# Nanobody substitutions against a halobacterial PemK/MazF-like toxin

The target is a PemK-like, MazF-like toxin from a type II toxin-antitoxin system of Halobacteria. The sequence may represent one domain of the protein.

Target sequence: MTRGQLPNRIRRGDVVWVEDPFGFDASDGTDDPDDHPYVIISTDAHPFHGTEYLAMLITTTERDEAIGVQDTDWEYGSLSKPSYISPWTVVTVKDSALFGYQGQLEPIVVDTAVEQLPPYVGL

The site has a helical part, comprising D73 and the stretch holding I108, D111, T112, E115, Q116, P118 and P119. Its loop part comprises the acid-rich run from E62 to Q70, along with Y84.

The binder is a 115-residue nanobody that starts without a reliably predicted binding position. Residues are numbered sequentially along each chain, not by an antibody scheme.

Starting sequence: QVQLVESGGGLVQAGGSLRLSCAASGFTGPPYVTAWYRQAPGKEREWVAAIFLVRGRTKYADSVKGRFTISRDNAKNTVYLQMNSLKPEDTAVYYCYVRRKGKYWGQGTQVTVSA

Predicted starting complex, target first:
């Protein structure tokens, strides 16, 4: 599926493409950050909403801990490969680093992924 | 093999109560979320309530807040929807929805609320 034009407002559940989200290549060479989409998990309650967002990585790697994304999980859009949200991969993305739009996931899918996070941070 | 067994639907007068059950089996582990959706004739299926595995957090659609309660019995792998103060507009087929890695739907159970 081709990347689309970014909407005027970024919302929770939007799946976006992000330019250089790690900046210093802290990951190994097998995970190119420019080739992975991210799902926005933050809301307008974020103190810097509009300029920064919290997001989770989407990959093609299946894991029991990951949340699979099926074609029927989209409000709008799709991904062409089997895709999985990785709840352990929370990052801040800058609005200025967004360069592509893939669509929006249904709230229940995003909620499911976010609900996996608290144990990972000791809650 | 995943199975969802819904029960508890029926006919009730406005102001009455019903309790729906969704028993889940066949998962490799407990579902990460169990939810109820409903669909009235000629309308799209809409989300009603959800309960999440990790901390038992619950969420409700605005139209049912304060009247419906979702709960889970881990020993029975069963999720309940207690529906109180029922209104004719609550009339619908209610569907159980579960998700772990994939998602699954139940067959639906009819709830009819007469004036």
């Amino acid at each position: 599926m081709t990347r689309g034009q970014l909407p005027n407002r970024i919302r929770r559940g939007d799946v976006v493409w992000v330019e250089d989200p790690f900046g210093f290549d802290a990951s190994d060479g097998t995970d190119d950050p420019d080739d992975h989409p991210y799902v926005i998990i933050s809301t307008d309650a974020h103190p810097f909403h509009g300029t920064e967002y919290l997001a989770m990585l989407i990959t093609t790697t299946e894991r029991d801990e990951a949340i699979g994304v099926q074609d029927t999980d989209w409000e709008y859009g799709s991904l062409s490969k089997p895709s999985y949200i990785s709840p352990w991969t929370v990052v801040t993305v800058k609005d200025s680093a967004l360069f592509g739009y893939q669509g929006q996931l249904e709230p229940i899918v995003v909620d499911t992924a976010v609900e996996q996070l608290p144990p990972y941070v000791g809650l | 093999q995943v199975q969802l067994v819904e029960s508890g639907g029926g006919l009730v007068q406005a102001g009455g109560s019903l309790r729906l059950s969704c028993a889940a089996s066949g998962f490799t582990g407990p579902p990460y979320v169990t939810a109820w959706y409903r669909q009235a004739p000629g309308k799209e299926r809409e989300w009603v309530a959800a309960i999440f595995l990790v901390r038992g957090r619950t969420k409700y659609a605005d139209s049912v807040k304060g009247r419906f309660t979702i709960s889970r019995d881990n020993a029975k792998n069963t999720v309940y929807l207690q529906m109180n103060s029922l209104k004719p507009e609550d009339t619908a087929v209610y569907y159980c929805y579960v998700r772990r890695k994939g998602k699954y739907w139940g067959q639906g159970t009819q709830v009819t609320v007469s004036a």

All structures here are computer predictions, and all outcomes are calculated from their interfaces rather than measured. Each variant is built on and compared with the baseline, the best design up to that point.

## F52Y

F52Y in CDR2 brings a large predicted gain in affinity. The nanobody now settles into a defined pose, with Y52 lying against target D111, T112 and E115 and hydrogen bonding to D111. Tyrosine adds only a hydroxyl to phenylalanine, so that bond plausibly anchors the ring on the helix. This variant becomes the baseline.

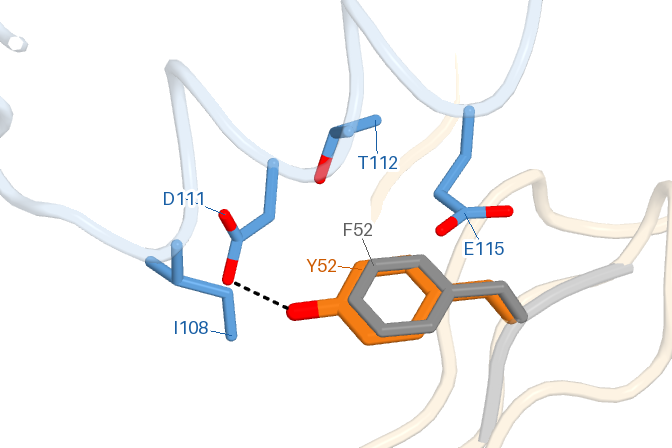
F52Y beside target I108, D111, T112 and E115, with the old side chain in gray, the new one in orange and target residues in blue. These views use one predicted model apiece and draw its polar contacts as dashes; only those that persist from model to model count as bonds in the text.

## V33P, Y52K

With V33P and Y52K, predicted affinity falls sharply. In the baseline, V33 in CDR1 rests on target I108 and T112 while Y52 bonds to D111, but the variant has no dependable pose. Lysine suits an acidic neighborhood in charge yet lacks the ring's flat surface, and proline may distort the backbone. Either could be responsible, and neither is kept.

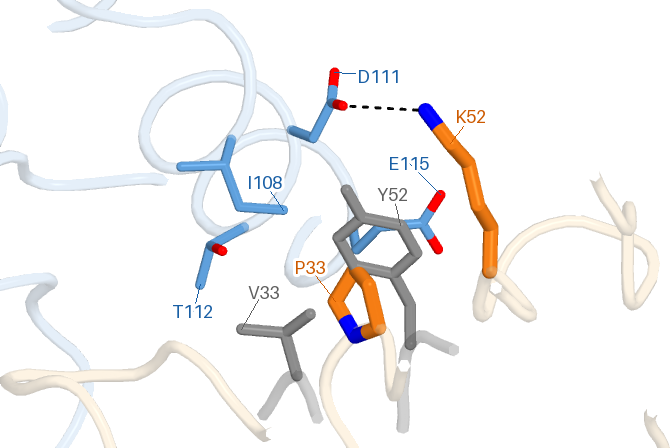
Y52K and V33P near target I108, D111, T112 and E115.

## V33A, Y52F, R100G

Combining V33A, Y52F and R100G gives a large predicted loss. No convincing complex forms. The reversion removes the hydroxyl that bonds to target D111, the likeliest cause given the earlier effect of F52Y. However, V33A also shrinks a side chain touching I108 and T112, and R100G removes one that grazes I67. The baseline stands.

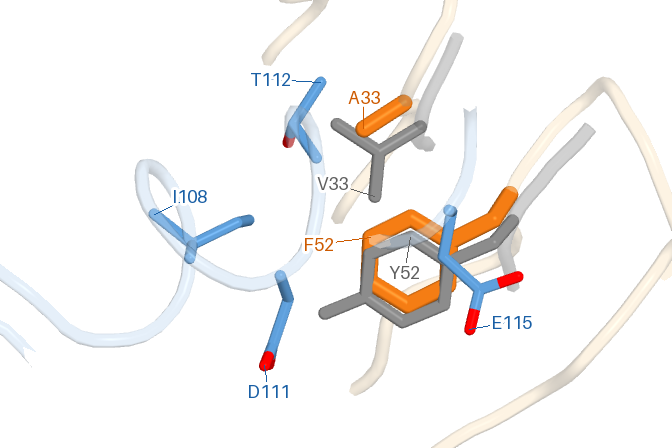
Y52F and V33A alongside target I108, D111, T112 and E115.

## Y32F, V33A, R99I

Predicted affinity rises with Y32F, V33A and R99I. F32 gives up the tyrosine's hydrogen bond to the target D64 backbone, keeps I67 and Q116, and adds E65 and T112. A33 touches only T112. In CDR3, I99 trades arginine's salt bridge with target D73 and bond to the G68 backbone for packing on I108, while keeping T112. Binder K103 shifts its hydrogen bonding from target T72 to the G68 backbone.

Nonpolar packing around the helix seems to outweigh the lost polar bonds, though the individual contributions cannot be separated here. All three substitutions enter the baseline.

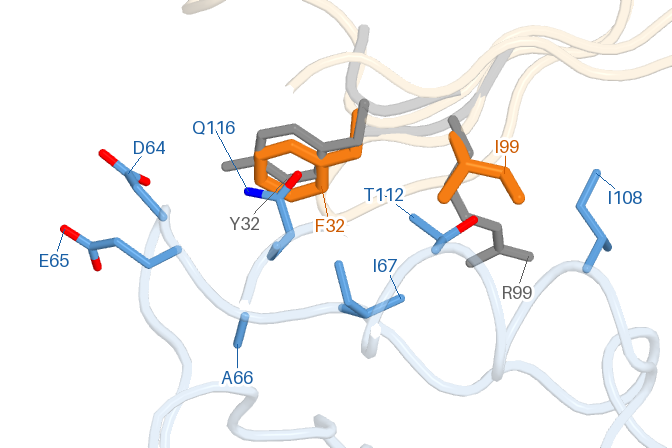
Y32F and R99I among target D64, E65, I67, I108, T112 and Q116.

## V54A, I99H, K103R

A large predicted loss follows V54A, I99H and K103R. A54 still reaches target P119 but loses valine's contacts with E115 and Q116. H99 leaves I108 and T112 for I67 and the G68 backbone. R103 keeps the salt bridge to D73 and adds one to E106, bonding to the T72 backbone instead of G68. Binder K101 also loses hold of target E62, G68 and Y84. The added charge pairing apparently cannot offset these losses, and the variant is dropped.

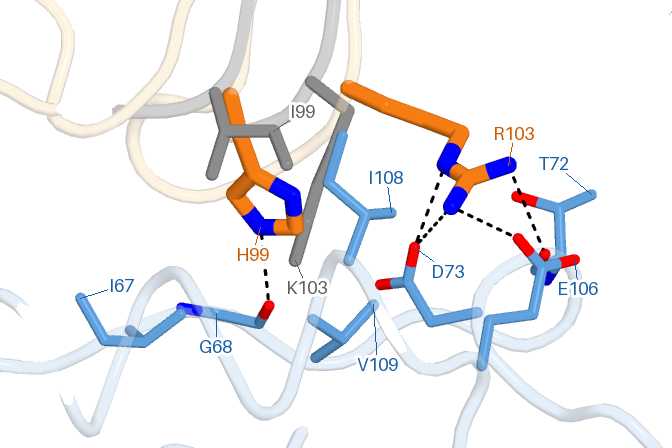
K103R and I99H with target I67, G68, T72, D73, E106 and I108.

## F32N, R55I, K101H

F32N, R55I and K101H send predicted affinity steeply down. The pose becomes uncertain, so only the old contacts offer clues. F32 spans the target's loop and helix, R55 lies on P118, and K101 forms salt bridges with E62 and D64. A small amide in place of the ring and a mostly neutral histidine in place of lysine are both plausible causes. None is retained.

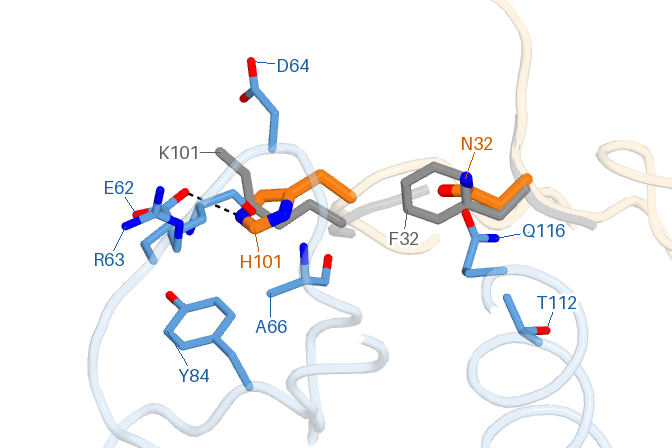
K101H and F32N near target E62, D64, Y84, T112 and Q116.

## R57K

R57K leaves predicted affinity essentially unchanged. Lysine still lies against target E115 but lacks arginine's salt bridge to it, suggesting that this charge pair contributes little. The baseline keeps R57.

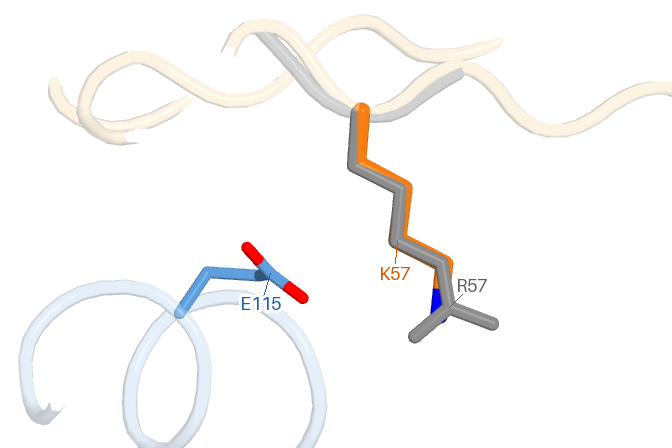
R57K next to target E115.

## F32Y, K101N, K103N

The result of F32Y, K101N and K103N is a predicted loss. Y32 regains its bond to the target D64 backbone but leaves E65 and T112. N101 merely touches D64, without lysine's salt bridges or its contacts with G68 and Y84. N103 keeps the G68 bond, adds a backbone bond to Q70, and holds D73 by a hydrogen bond instead of a salt bridge.

Elsewhere, binder Y52 reaches target I108, Y97 bonds to D73 and R100 pairs with D64. These additions may be too little to cover removing positive charges from an acidic surface. The baseline is unchanged.

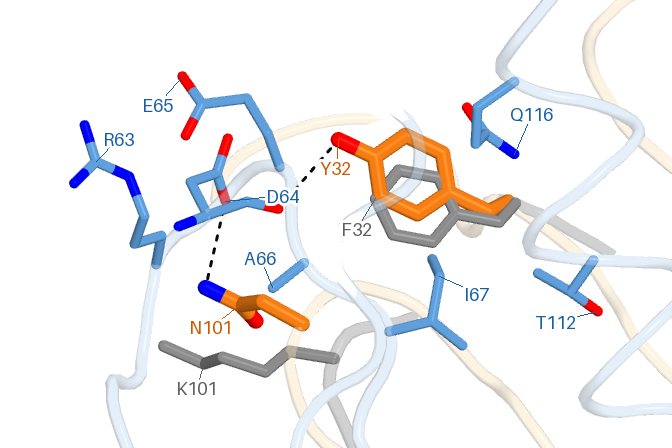
F32Y and K101N beside target D64, E65, I67, T112 and Q116.

## I99T

I99T alone causes a large predicted loss. Threonine keeps target T112 but no longer reaches I108. Binder F32 also slips off T112, while K103 gains some packing on G68. Threonine is branched like isoleucine but shorter and polar, so this position appears to need nonpolar bulk that extends to I108. I99 stays.

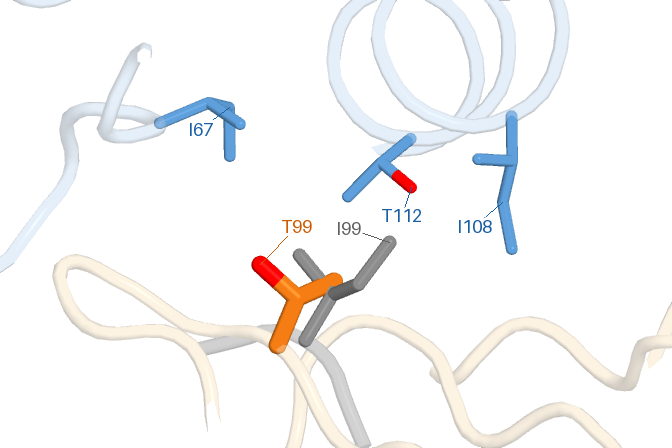
I99T with target I67, I108 and T112.

## F32W, Y52D, R57N

Predicted affinity drops far below the baseline with F32W, Y52D and R57N. No trustworthy pose remains. Aspartate replaces the ring on the helix with a negative charge near target D111 and E115, where repulsion is likely. Tryptophan may crowd the space F32 fills, and asparagine removes the charge facing E115. The set is discarded.

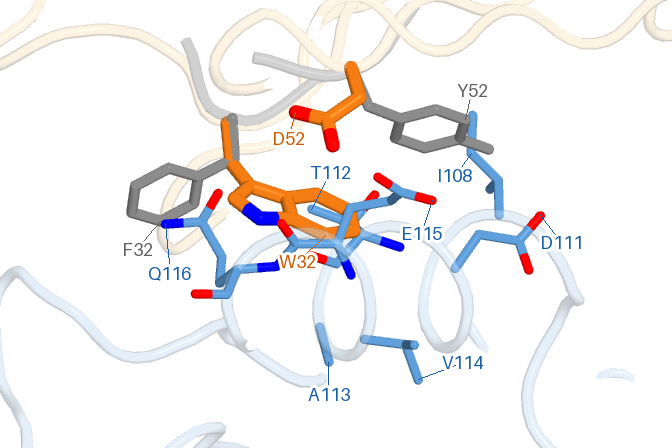
F32W and Y52D, laid onto the earlier design's pose, near target I108, D111, T112, E115 and Q116.

## L53S, I99N, K101R

L53S, I99N and K101R together produce a large predicted loss. S53 loses leucine's faint touch on target Q116. N99 keeps T112 but misses I108. R101 preserves the salt bridges to E62 and D64 but loses Y84 and the G68 backbone bond, and binder K103 moves from target G68 to T72. The resemblance to I99T makes position 99 the leading suspect. Nothing is carried forward.

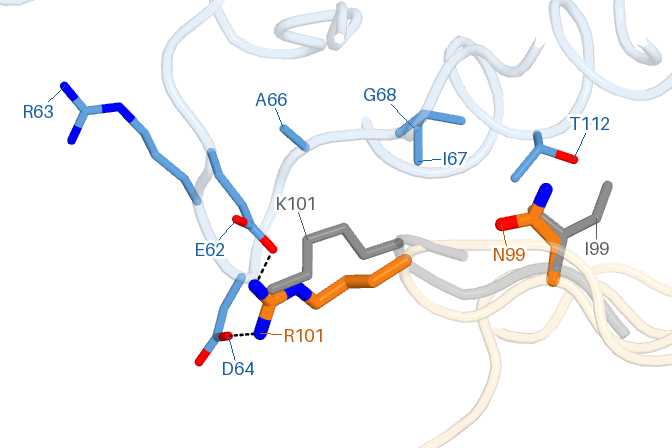
K101R and I99N among target E62, D64, I67, G68 and T112.

## V54P, R57T

V54P with R57T yields a predicted gain. P54 rests on target P119 alone, giving up E115 and Q116, while the backbone of binder L53 gains a hydrogen bond to Q116. T57 replaces the salt bridge to E115 with a hydrogen bond and still packs there. Proline may hold CDR2 in a favorable shape, and threonine has less flexibility to lose on binding than arginine. The credit belongs to the pair, which joins the baseline.

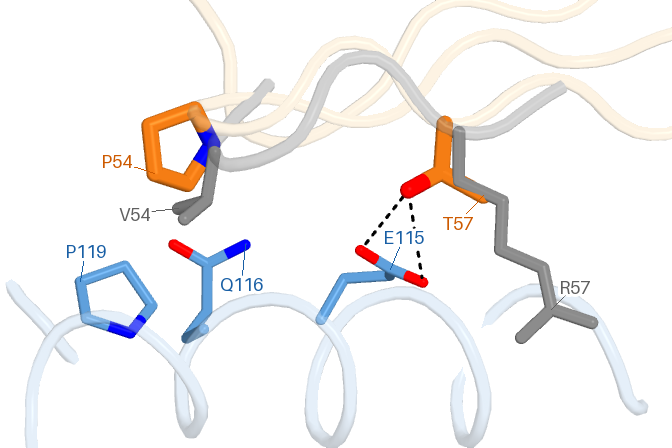
V54P and R57T facing target E115, Q116 and P119.

## I99Q

Predicted affinity falls with I99Q. Glutamine touches target I67 and T112 but leaves I108. Binder R100 gains a bond to the target D64 backbone, and K101 loses Y84. The loss is milder than with threonine, perhaps because the longer chain finds other packing, but the results again favor a nonpolar residue. I99 remains.

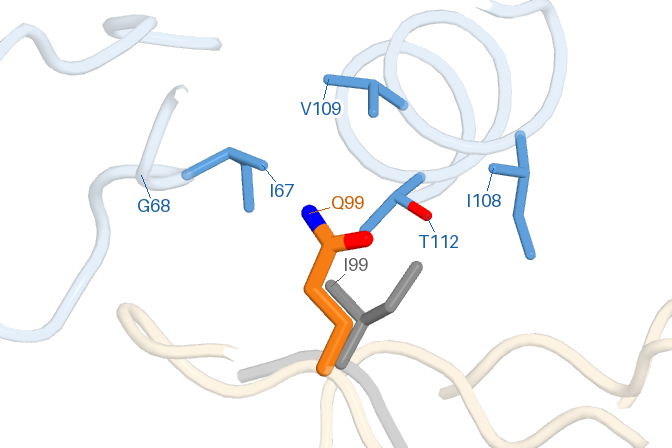
I99Q amid target I67, G68, I108 and T112.

## F32D, Y52S, R55G

A large predicted loss accompanies F32D, Y52S and R55G. The model can no longer place the nanobody with confidence. The substitutions remove the rings that flank target T112 and the side chain on P118. Serine's hydroxyl probably cannot reach D111 as tyrosine's does, and D32 brings negative charge toward E65. The baseline holds.

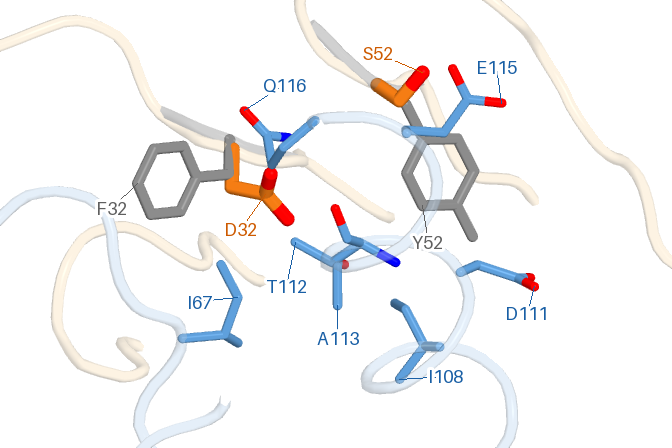
F32D and Y52S, superimposed on the earlier design's pose, with target I67, I108, D111, T112, E115 and Q116.

## R55S, T57S, K101R

R55S, T57S and K101R make no appreciable difference to predicted affinity. S55 exchanges packing on target P118 for a hydrogen bond to E115, which S57 now only brushes. R101 loses the E62 salt bridge but keeps the one to D64, the G68 backbone bond and packing on E62 and Y84. These trades may cancel, and the baseline is retained.

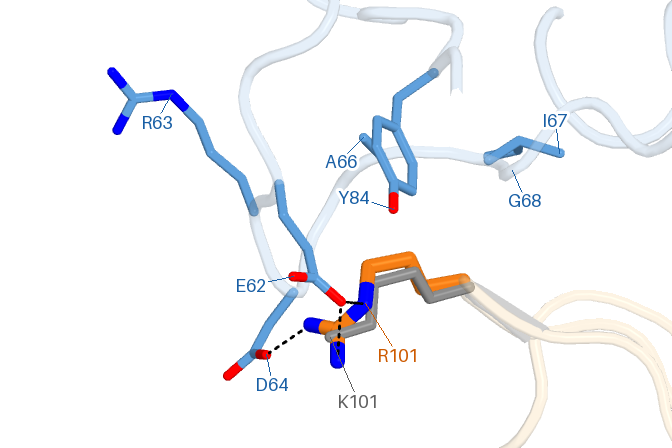
K101R beside target E62, D64, G68 and Y84.

## G29R

Predicted affinity holds level with G29R. Glycine has no lasting target contact, and arginine only skims D64 and E65. A positive charge at the rim seems to offer little without a firm pairing, so G29 stays.

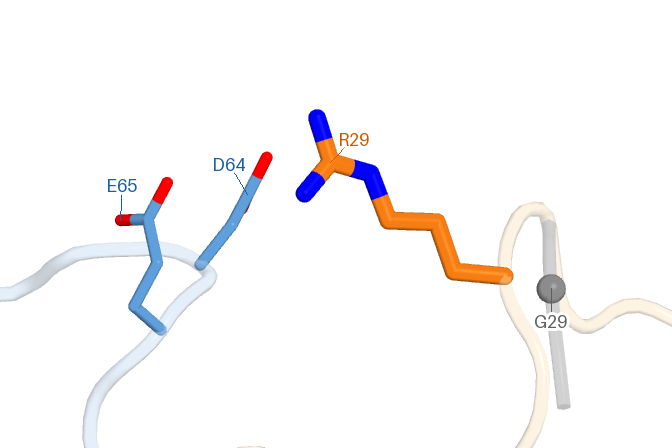
G29R near target D64 and E65.

## The resulting design

The best design is the baseline established by V54P and R57T, carrying Y32F, V33A, F52Y, V54P, R57T and R99I relative to the start. Its interface is confidently modelled, and its predicted affinity is far higher than the starting design's.

Final sequence: QVQLVESGGGLVQAGGSLRLSCAASGFTGPPFATAWYRQAPGKEREWVAAIYLPRGTTKYADSVKGRFTISRDNAKNTVYLQMNSLKPEDTAVYYCYVIRKGKYWGQGTQVTVSA

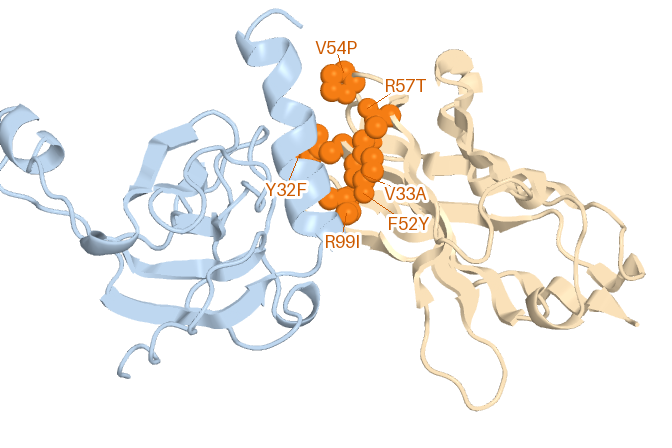
The whole final complex, with the target in pale blue, the binder in pale orange and side chains that differ from the start as orange spheres.

## What this target wants from a binder

The predictions favor close packing around target I108 and T112, with polar partners on either side. Single substitutions give the clearest support to tyrosine at binder position 52, bonding to target D111, and isoleucine at 99, reaching I108. Binder F32 links the target's loop and helix, with A33 on T112 and Y97 on I108, though their separate contributions are untested.

Farther along the helix, the favored CDR2 places P54 on target P119, T57 on E115 and the L53 backbone on Q116, while K59 pairs with D111. In CDR3, long positive side chains suit the acids: K101 meets target E62 and D64, K103 meets D73, and both bond to the G68 backbone.

The predictions argue against polar residues at binder position 99 and against losing Y52. Less directly, they disfavor replacing F32 or neutralizing K101 and K103. Positive charge seems most useful where CDR3 pairs it with the target's acids, and shows no clear benefit at positions 29 or 57.